# Mutations in a helical minibinder against Gadus profilin

An arginine, long and positively charged, projects from a helix of profilin from Gadus, the target of this design. Beside it lie hydrophobic side chains, and beyond them an acidic loop.

Target sequence: MLYSATTAPIIYDPLNMSWTQYIDQLMGTDESVTEDAAIVAYADNGESVWAAHSTFKQITAAEVKRLVSTDRSTLFTDGLMLGGQKCRVILDNLYKEDASVNLMTKDGNTIVVCKAKTVLVILKGRKSIHGRQLLPQTIKIAEYLISAGY

Starting binder, 77 residues: SDAELARLSAEELGWRIAVISTKMENLAPRIAASGDEEAKREREKLRRESAYYEELARHYEAKEEEEEKKKKKKKKQ

Co-folded model of the target and the binder:
Amino acid sequence: MLYSATTAPIIYDPLNMSWTQYIDQLMGTDESVTEDAAIVAYADNGESVWAAHSTFKQITAAEVKRLVSTDRSTLFTDGLMLGGQKCRVILDNLYKEDASVNLMTKDGNTIVVCKAKTVLVILKGRKSIHGRQLLPQTIKIAEYLISAGY
Amino acid sequence: SDAELARLSAEELGWRIAVISTKMENLAPRIAASGDEEAKREREKLRRESAYYEELARHYEAKEEEEEKKKKKKKKQ
């Protein structure tokens, strides 16, 4: 970021981190809490994984398209897939003020999704980790990316 | 709307409050470093929203306790 005493626009995030560094921040230092993380594009021109830790590297464009669809009517009944993992929707606030989704995999892992302007920030916890434990870091990274124009 | 809020569970209210709290924490460095007036206004808006949802949660807890007491009283008749 270029700081100025005038009203000059912010050109870039002053942290200037690579996408893999954002994944490292999402995973944090406590491996007993986090299992996987991803940053994925969802804008008009490209649903794709920009960075991910492990299995989330396999997230497909079709999976992202379903997750961000404006038609939310079947999410609770049919669930969705992320990286080939079947997920049940616990809470769907993607297009509400919270800009978030809470999911549970078939194996019992919670997933939190936070929506930025053009990307999703996705964090998966290990078993027995509650989605609220994942929220602080997921929101923090999503808000950093929003401020950087993402 | 009041109808949408009436459908919120304690879990959903707790989630919304947690999101608001986190957003307020994210604004604190900007306010401390530069006194950013827009960040201050946003923090105050978030504080009011959090207080509203906290009060709403207490209201529904009290209402459910009252209804449970009525069911127990009606069952004993």

All structures and binding outcomes here come from computation, and none has been measured in the laboratory.

Residues numbered 90 and above are the target's, and all lower numbers are the binder's. The binder's first helix supplies most of the interface. Its W15 lies against L91, N102, V112, G131, L135 and the arginine, R132, and forms a hydrogen bond with S100. Each trial is compared with the parent, the best design up to that point.

## Trial 1: V19→N

V19, on the first helix, rests against the target's D98, L135 and I139. Replacing it with asparagine brings a large predicted loss, and the variant has no reliable binding pose. Asparagine is polar and lacks valine's branch at the β-carbon, so it probably fits poorly against L135 and I139.

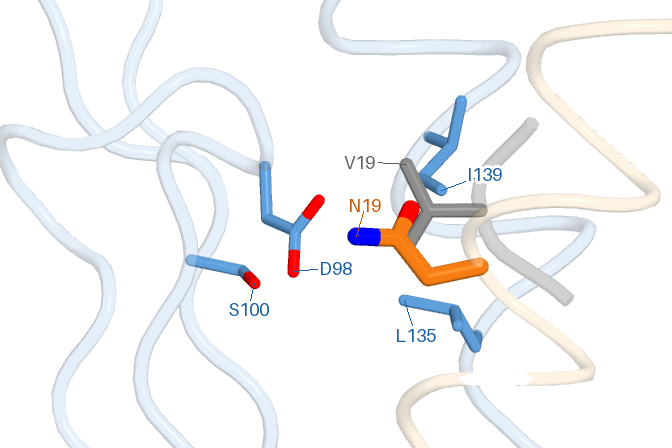
V19→N near target residues D98, S100, L135 and I139, with the old side chain gray, the new one orange and the target's residues blue. Dashes in these pictures mark polar contacts in a single prediction; only those that persist from model to model count as bonds in the text.

## Trial 2: A18→V

The neighboring A18 only grazes the target's L135. Valine here is expected to enhance affinity, and the variant becomes the parent. V18 reaches R132, L135 and P136, while W15 settles against S100 and R16 gains a salt bridge to E97. The added methyl groups likely fill space that alanine leaves empty.

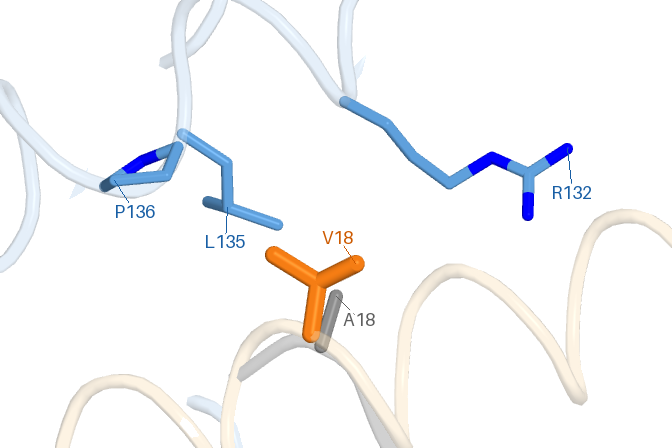
A18→V beside target residues R132, L135 and P136.

## Trial 3: V18→Y

Tyrosine replaces the valine now seated against R132, L135 and P136. Predicted affinity is far lower, and no dependable pose emerges. Since alanine and valine both fit, the space against the target helix seems too shallow for an aromatic ring.

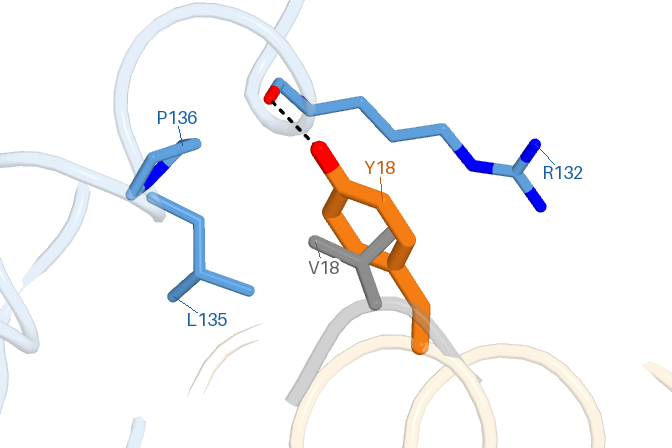
V18→Y beside target residues R132, L135 and P136.

## Trial 4: E11→D + E49→R

In the parent, E11 brushes N102 and R132, while E49 on the second helix sits near the like-charged E97. Mutating both leaves predicted affinity about the same, so the parent stays. D11 forms a salt bridge and a backbone hydrogen bond with R132, and R49 lies against E97 in another salt bridge. Water may compete for these charges, offsetting the benefit of pairing them.

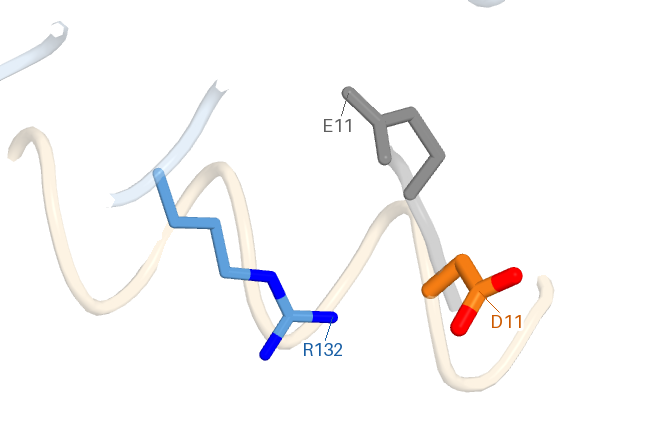
E11→D near target residue R132, with the old binder superimposed on the new pose.

## Trial 5: V19→L + K45→F

Leucine replaces V19, which contacts D98, L135 and I139, and phenylalanine replaces K45, a second-helix residue salt-bridged to E97. The pair is predicted to diminish binding sharply, and the binder cannot be placed with confidence. Leucine may reach too far for a snug site, and phenylalanine cannot keep the salt bridge. Either could be responsible.

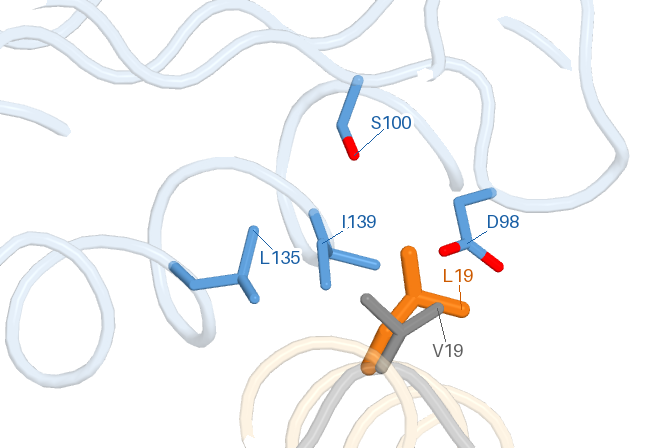
V19→L among target residues D98, S100, L135 and I139.

## Trial 6: G14→W + V18→W + K23→N

All these positions lie on the first helix. G14 skims R132, V18 meets R132, L135 and P136, and K23 donates a hydrogen bond to the backbone of E97. The predicted loss is large, with no trustworthy pose. Crowding by the tryptophans would agree with the result for tyrosine at 18, although the shorter N23 may also miss E97.

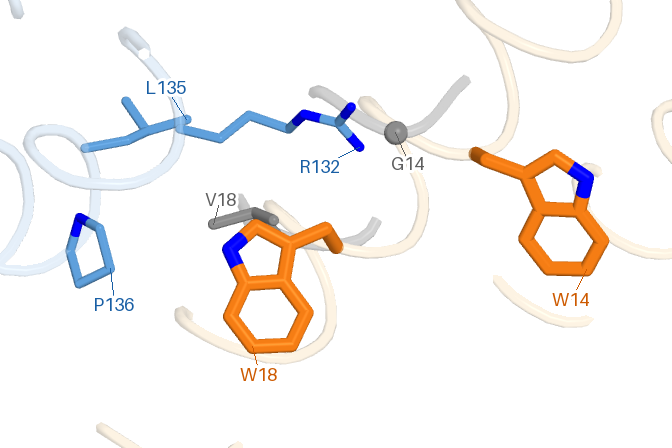
V18→W and G14→W near target residues R132, L135 and P136, with the variant superimposed on the earlier design's pose.

## Trial 7: V19→N

Asparagine again replaces the valine facing D98, L135 and I139, this time in the parent carrying V18. The mutation is expected to reduce affinity greatly, and once more the pose is uncertain. The extra packing at 18 apparently cannot compensate for a poor fit next door.

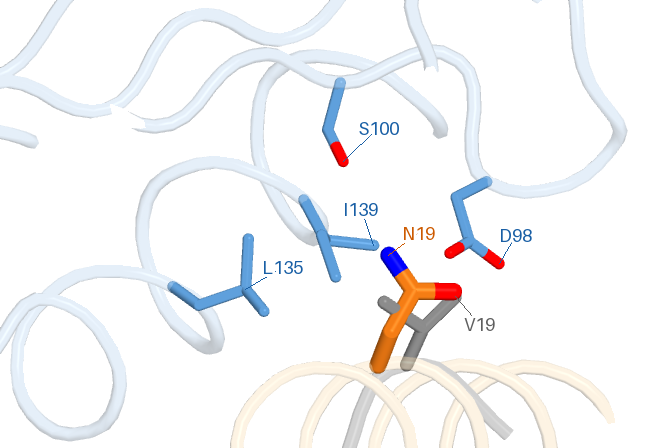
V19→N among target residues D98, S100, L135 and I139.

## Trial 8: E49→R

This trial isolates the charge reversal at E49, which lies near the target's acidic E97. Predicted affinity is essentially unchanged, and the mutation is not kept. R49 does rest against E97 and form a salt bridge, but trading repulsion for attraction seems to matter little here.

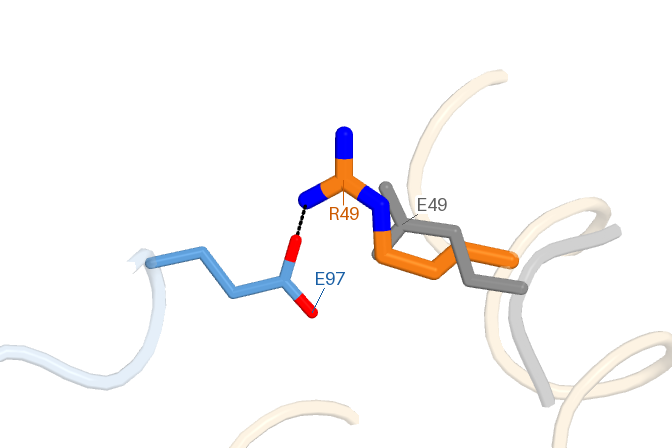
E49→R beside target residue E97.

## Trial 9: E12→Q + N26→L

Near opposite ends of the contact surface, E12 lies against L91 and N26 forms a hydrogen bond with E143. Together the mutations are predicted to boost binding, and both pass into the new parent.

Q12 keeps the L91 contact and adds a hydrogen bond to N93. L26 lies along K140 and E143, whose carbon stems can support a nonpolar neighbor. K140 also gains a contact with T22 and a salt bridge with E25. Improved packing and the new polar bonds may both contribute, but neither mutation is tested alone.

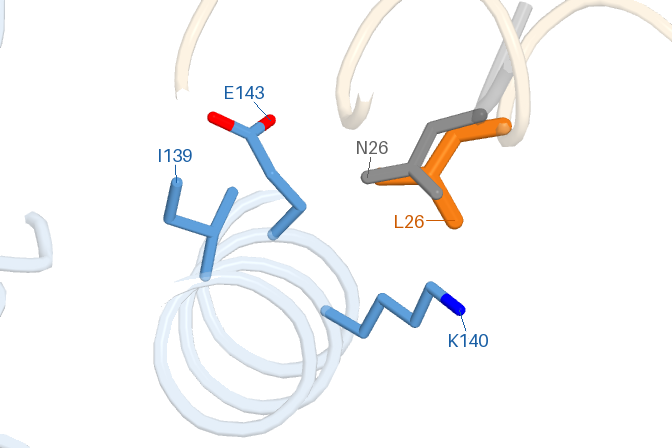
N26→L near target residues I139, K140 and E143.

## Trial 10: S9→L + E11→L + G14→S

Early in the first helix, S9 has no lasting target contact, E11 lightly touches L91 and R132, and G14 just reaches R132. The combination gives a predicted gain and becomes the parent.

L11 makes a hydrophobic contact with L91, and S14 forms a hydrogen bond with R132 while adding little bulk. L9 stays clear of the target, though leucine may favor the helix. The credit belongs to the set as a whole.

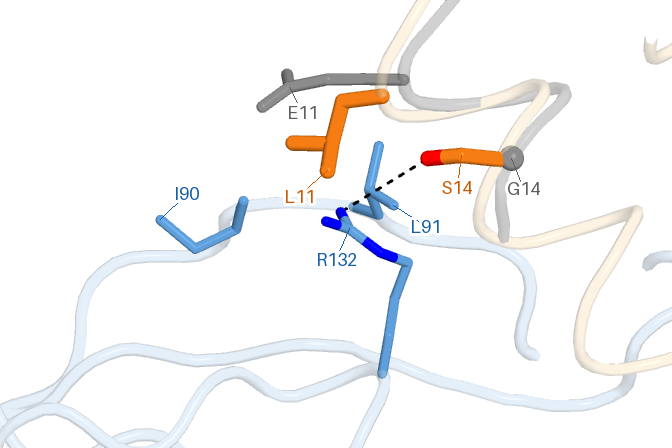
E11→L and G14→S near target residues I90, L91 and R132.

## Trial 11: L5→I + V19→T + K63→R

Of the residues replaced, only V19 steadily touches the target, at D98, L135 and I139. The set is expected neither to help nor to hurt appreciably, and is not carried forward. I5 and R63 remain off the interface, while T19 keeps D98 and I139 but loses L135. Threonine shares valine's size and β-branch, which may explain why it is tolerated where asparagine is not.

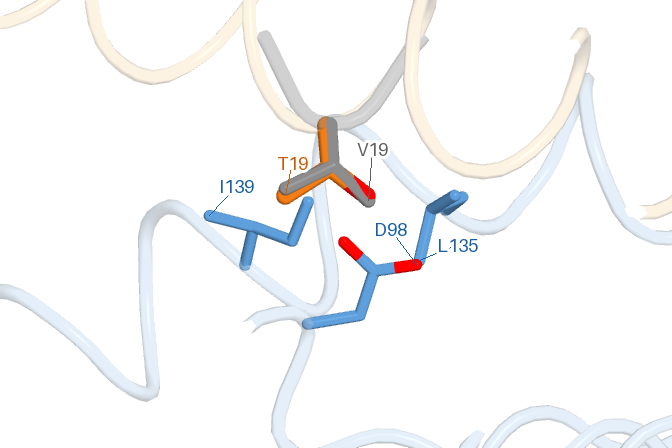
V19→T beside target residues D98, L135 and I139.

## Trial 12: L8→S + L26→H

L8 makes no persistent target contact, whereas L26 lies along K140 and E143. Predicted affinity is lower with serine and histidine in their places, so the parent stands. H26 touches only E143, and K140 also loses its contacts with T22 and E25. This suggests that leucine helps hold K140 against the binder, although S8 could also weaken the helix.

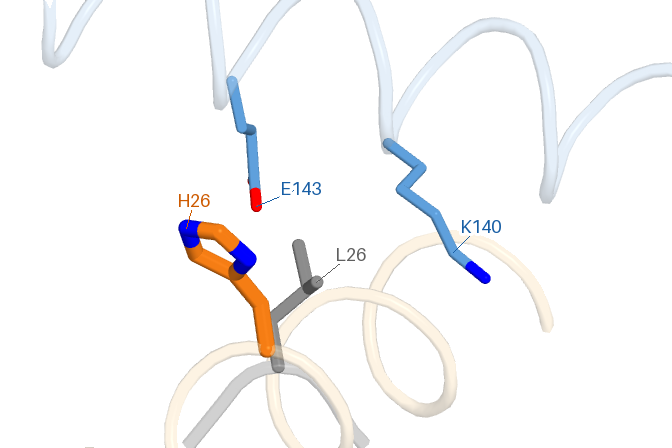
L26→H beside target residues K140 and E143.

## Trial 13: L5→I + E64→F

Neither L5 on the first helix nor E64 on the second engages the target steadily. Predicted binding holds about level, and the parent is retained. I5 and F64 are likewise out of contact, so the added aromatic ring presumably has no target surface to cover.

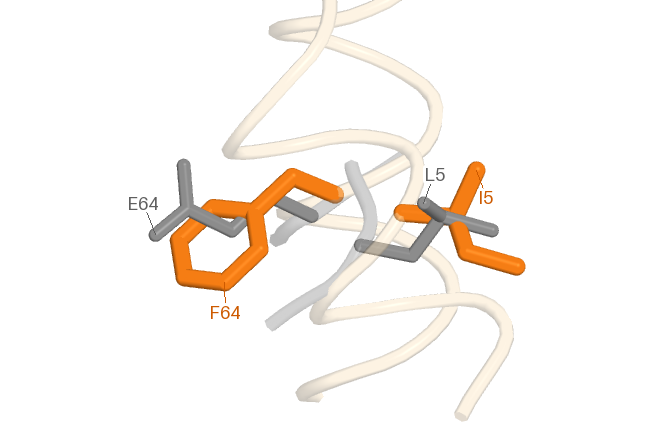
L5→I and E64→F, with no target residue close enough to draw.

## Trial 14: V19→T

Threonine alone now replaces the valine against D98, L135 and I139. There is no clear predicted gain or loss, and valine stays. T19 again contacts D98 and I139 without L135, and R16 packs less closely against D98. The position evidently accepts a hydroxyl group when the shape is preserved.

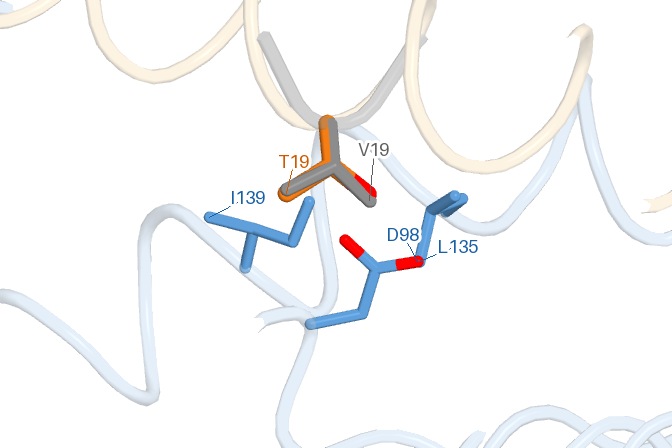
V19→T beside target residues D98, L135 and I139.

## Trial 15: V19→H

Histidine puts a ring where V19 meets D98, L135 and I139. This is expected to hurt binding, and the parent remains. H19 reaches the same target residues, but W15 loses its contact with R132. The larger side chain may shift the helix enough to disturb the tryptophan one turn away.

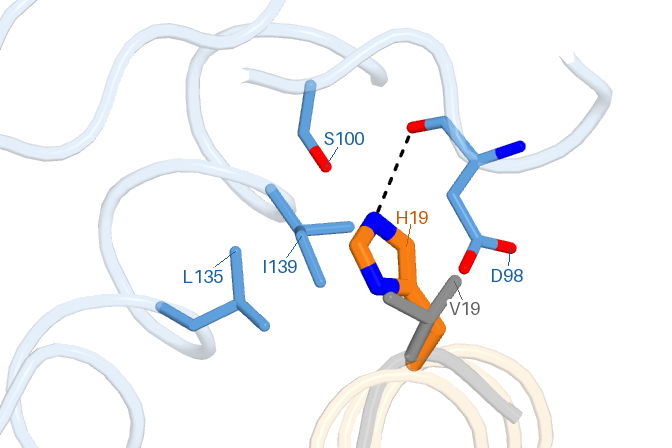
V19→H among target residues D98, S100, L135 and I139.

## Trial 16: R16→E

R16 lies against the target's loop residues E97 and D98 and forms salt bridges with both. Reversing its charge is expected to reduce affinity, so arginine is kept. E16 finds a hydrogen bond to N93, but gives up the salt bridges and puts a negative charge near D98. That exchange probably accounts for the predicted loss.

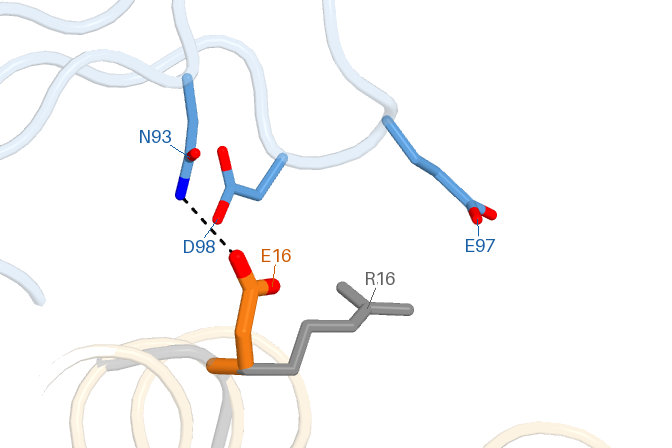
R16→E near target residues N93, E97 and D98.

## Trial 17: L11→Y + R16→K

Tyrosine replaces L11, which contacts L91, and lysine replaces R16, which pairs with E97 and D98. Predicted affinity is similar to the parent's, and neither mutation is adopted.

Y11 spreads across I90, L91 and R132 and forms a hydrogen bond with N102, while W15 gains packing against S100. K16 retains only the D98 salt bridge. A benefit at 11 could be canceling a cost at 16, or both mutations could be neutral.

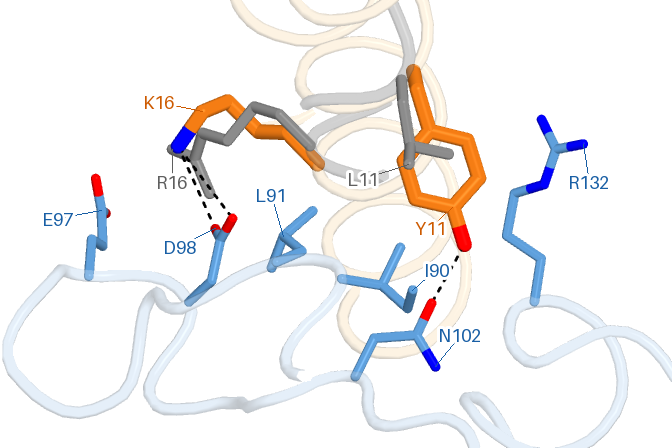
L11→Y and R16→K among target residues I90, L91, E97, D98, N102 and R132.

## Trial 18: K75→G

K75, near the end of the second helix, has no stable contact with the target. Glycine there makes little difference to predicted binding and is not kept. G75 also stays off the interface, probably too remote for its flexibility to matter.

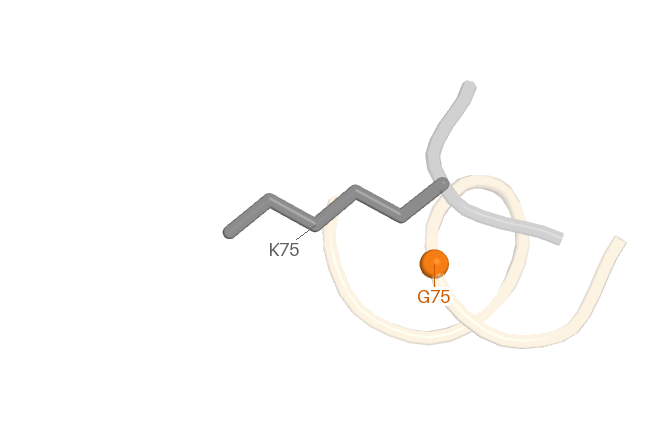
K75→G, with no target residue close enough to draw.

## The final design and what the target favors

The best design comes from trial 10 and carries S9→L + E11→L + E12→Q + G14→S + A18→V + N26→L. Its predicted affinity is far higher than that of the starting binder, and its interface is modelled with confidence.

Final sequence: SDAELARLLALQLSWRIVVISTKMELLAPRIAASGDEEAKREREKLRRESAYYEELARHYEAKEEEEEKKKKKKKKQ

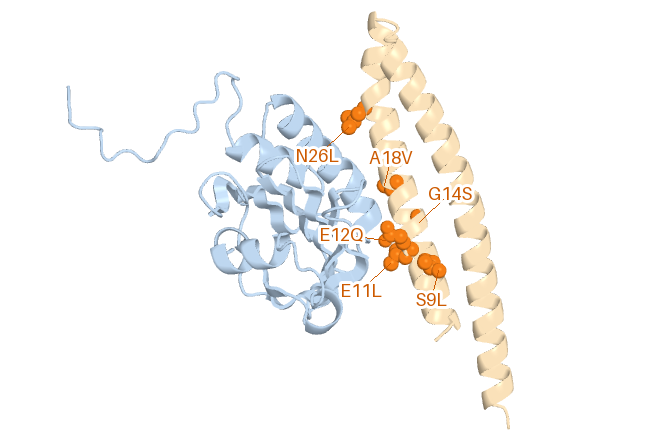
The whole final complex, with the target pale blue, the binder pale orange and the side chains that differ from the start as orange spheres.

The predictions favor a helix with closely fitted side chains at its center. W15, never mutated, makes the broadest contact, spanning the target's strands and helix. Position 18 favors valine against R132, L135 and P136. Position 19 needs a compact, β-branched residue, valine or threonine, facing D98 and I139. Position 16 favors a positive charge toward E97 and D98.

Around this center, the favored residues are supported only in combination: L11 against L91, Q12 bonding to N93, a small S14 bonding to R132, and L26 along K140 and E143. T22 and E25 complete the contact with K140.

The predictions argue against large aromatic rings at 18, asparagine or histidine at 19, and a negative charge at 16. Tryptophan at 14, leucine at 19 and histidine at 26 also warrant caution, though each appears only alongside other mutations. An added salt bridge from position 49, or substitutions made solely away from the interface, bring no clear predicted gain.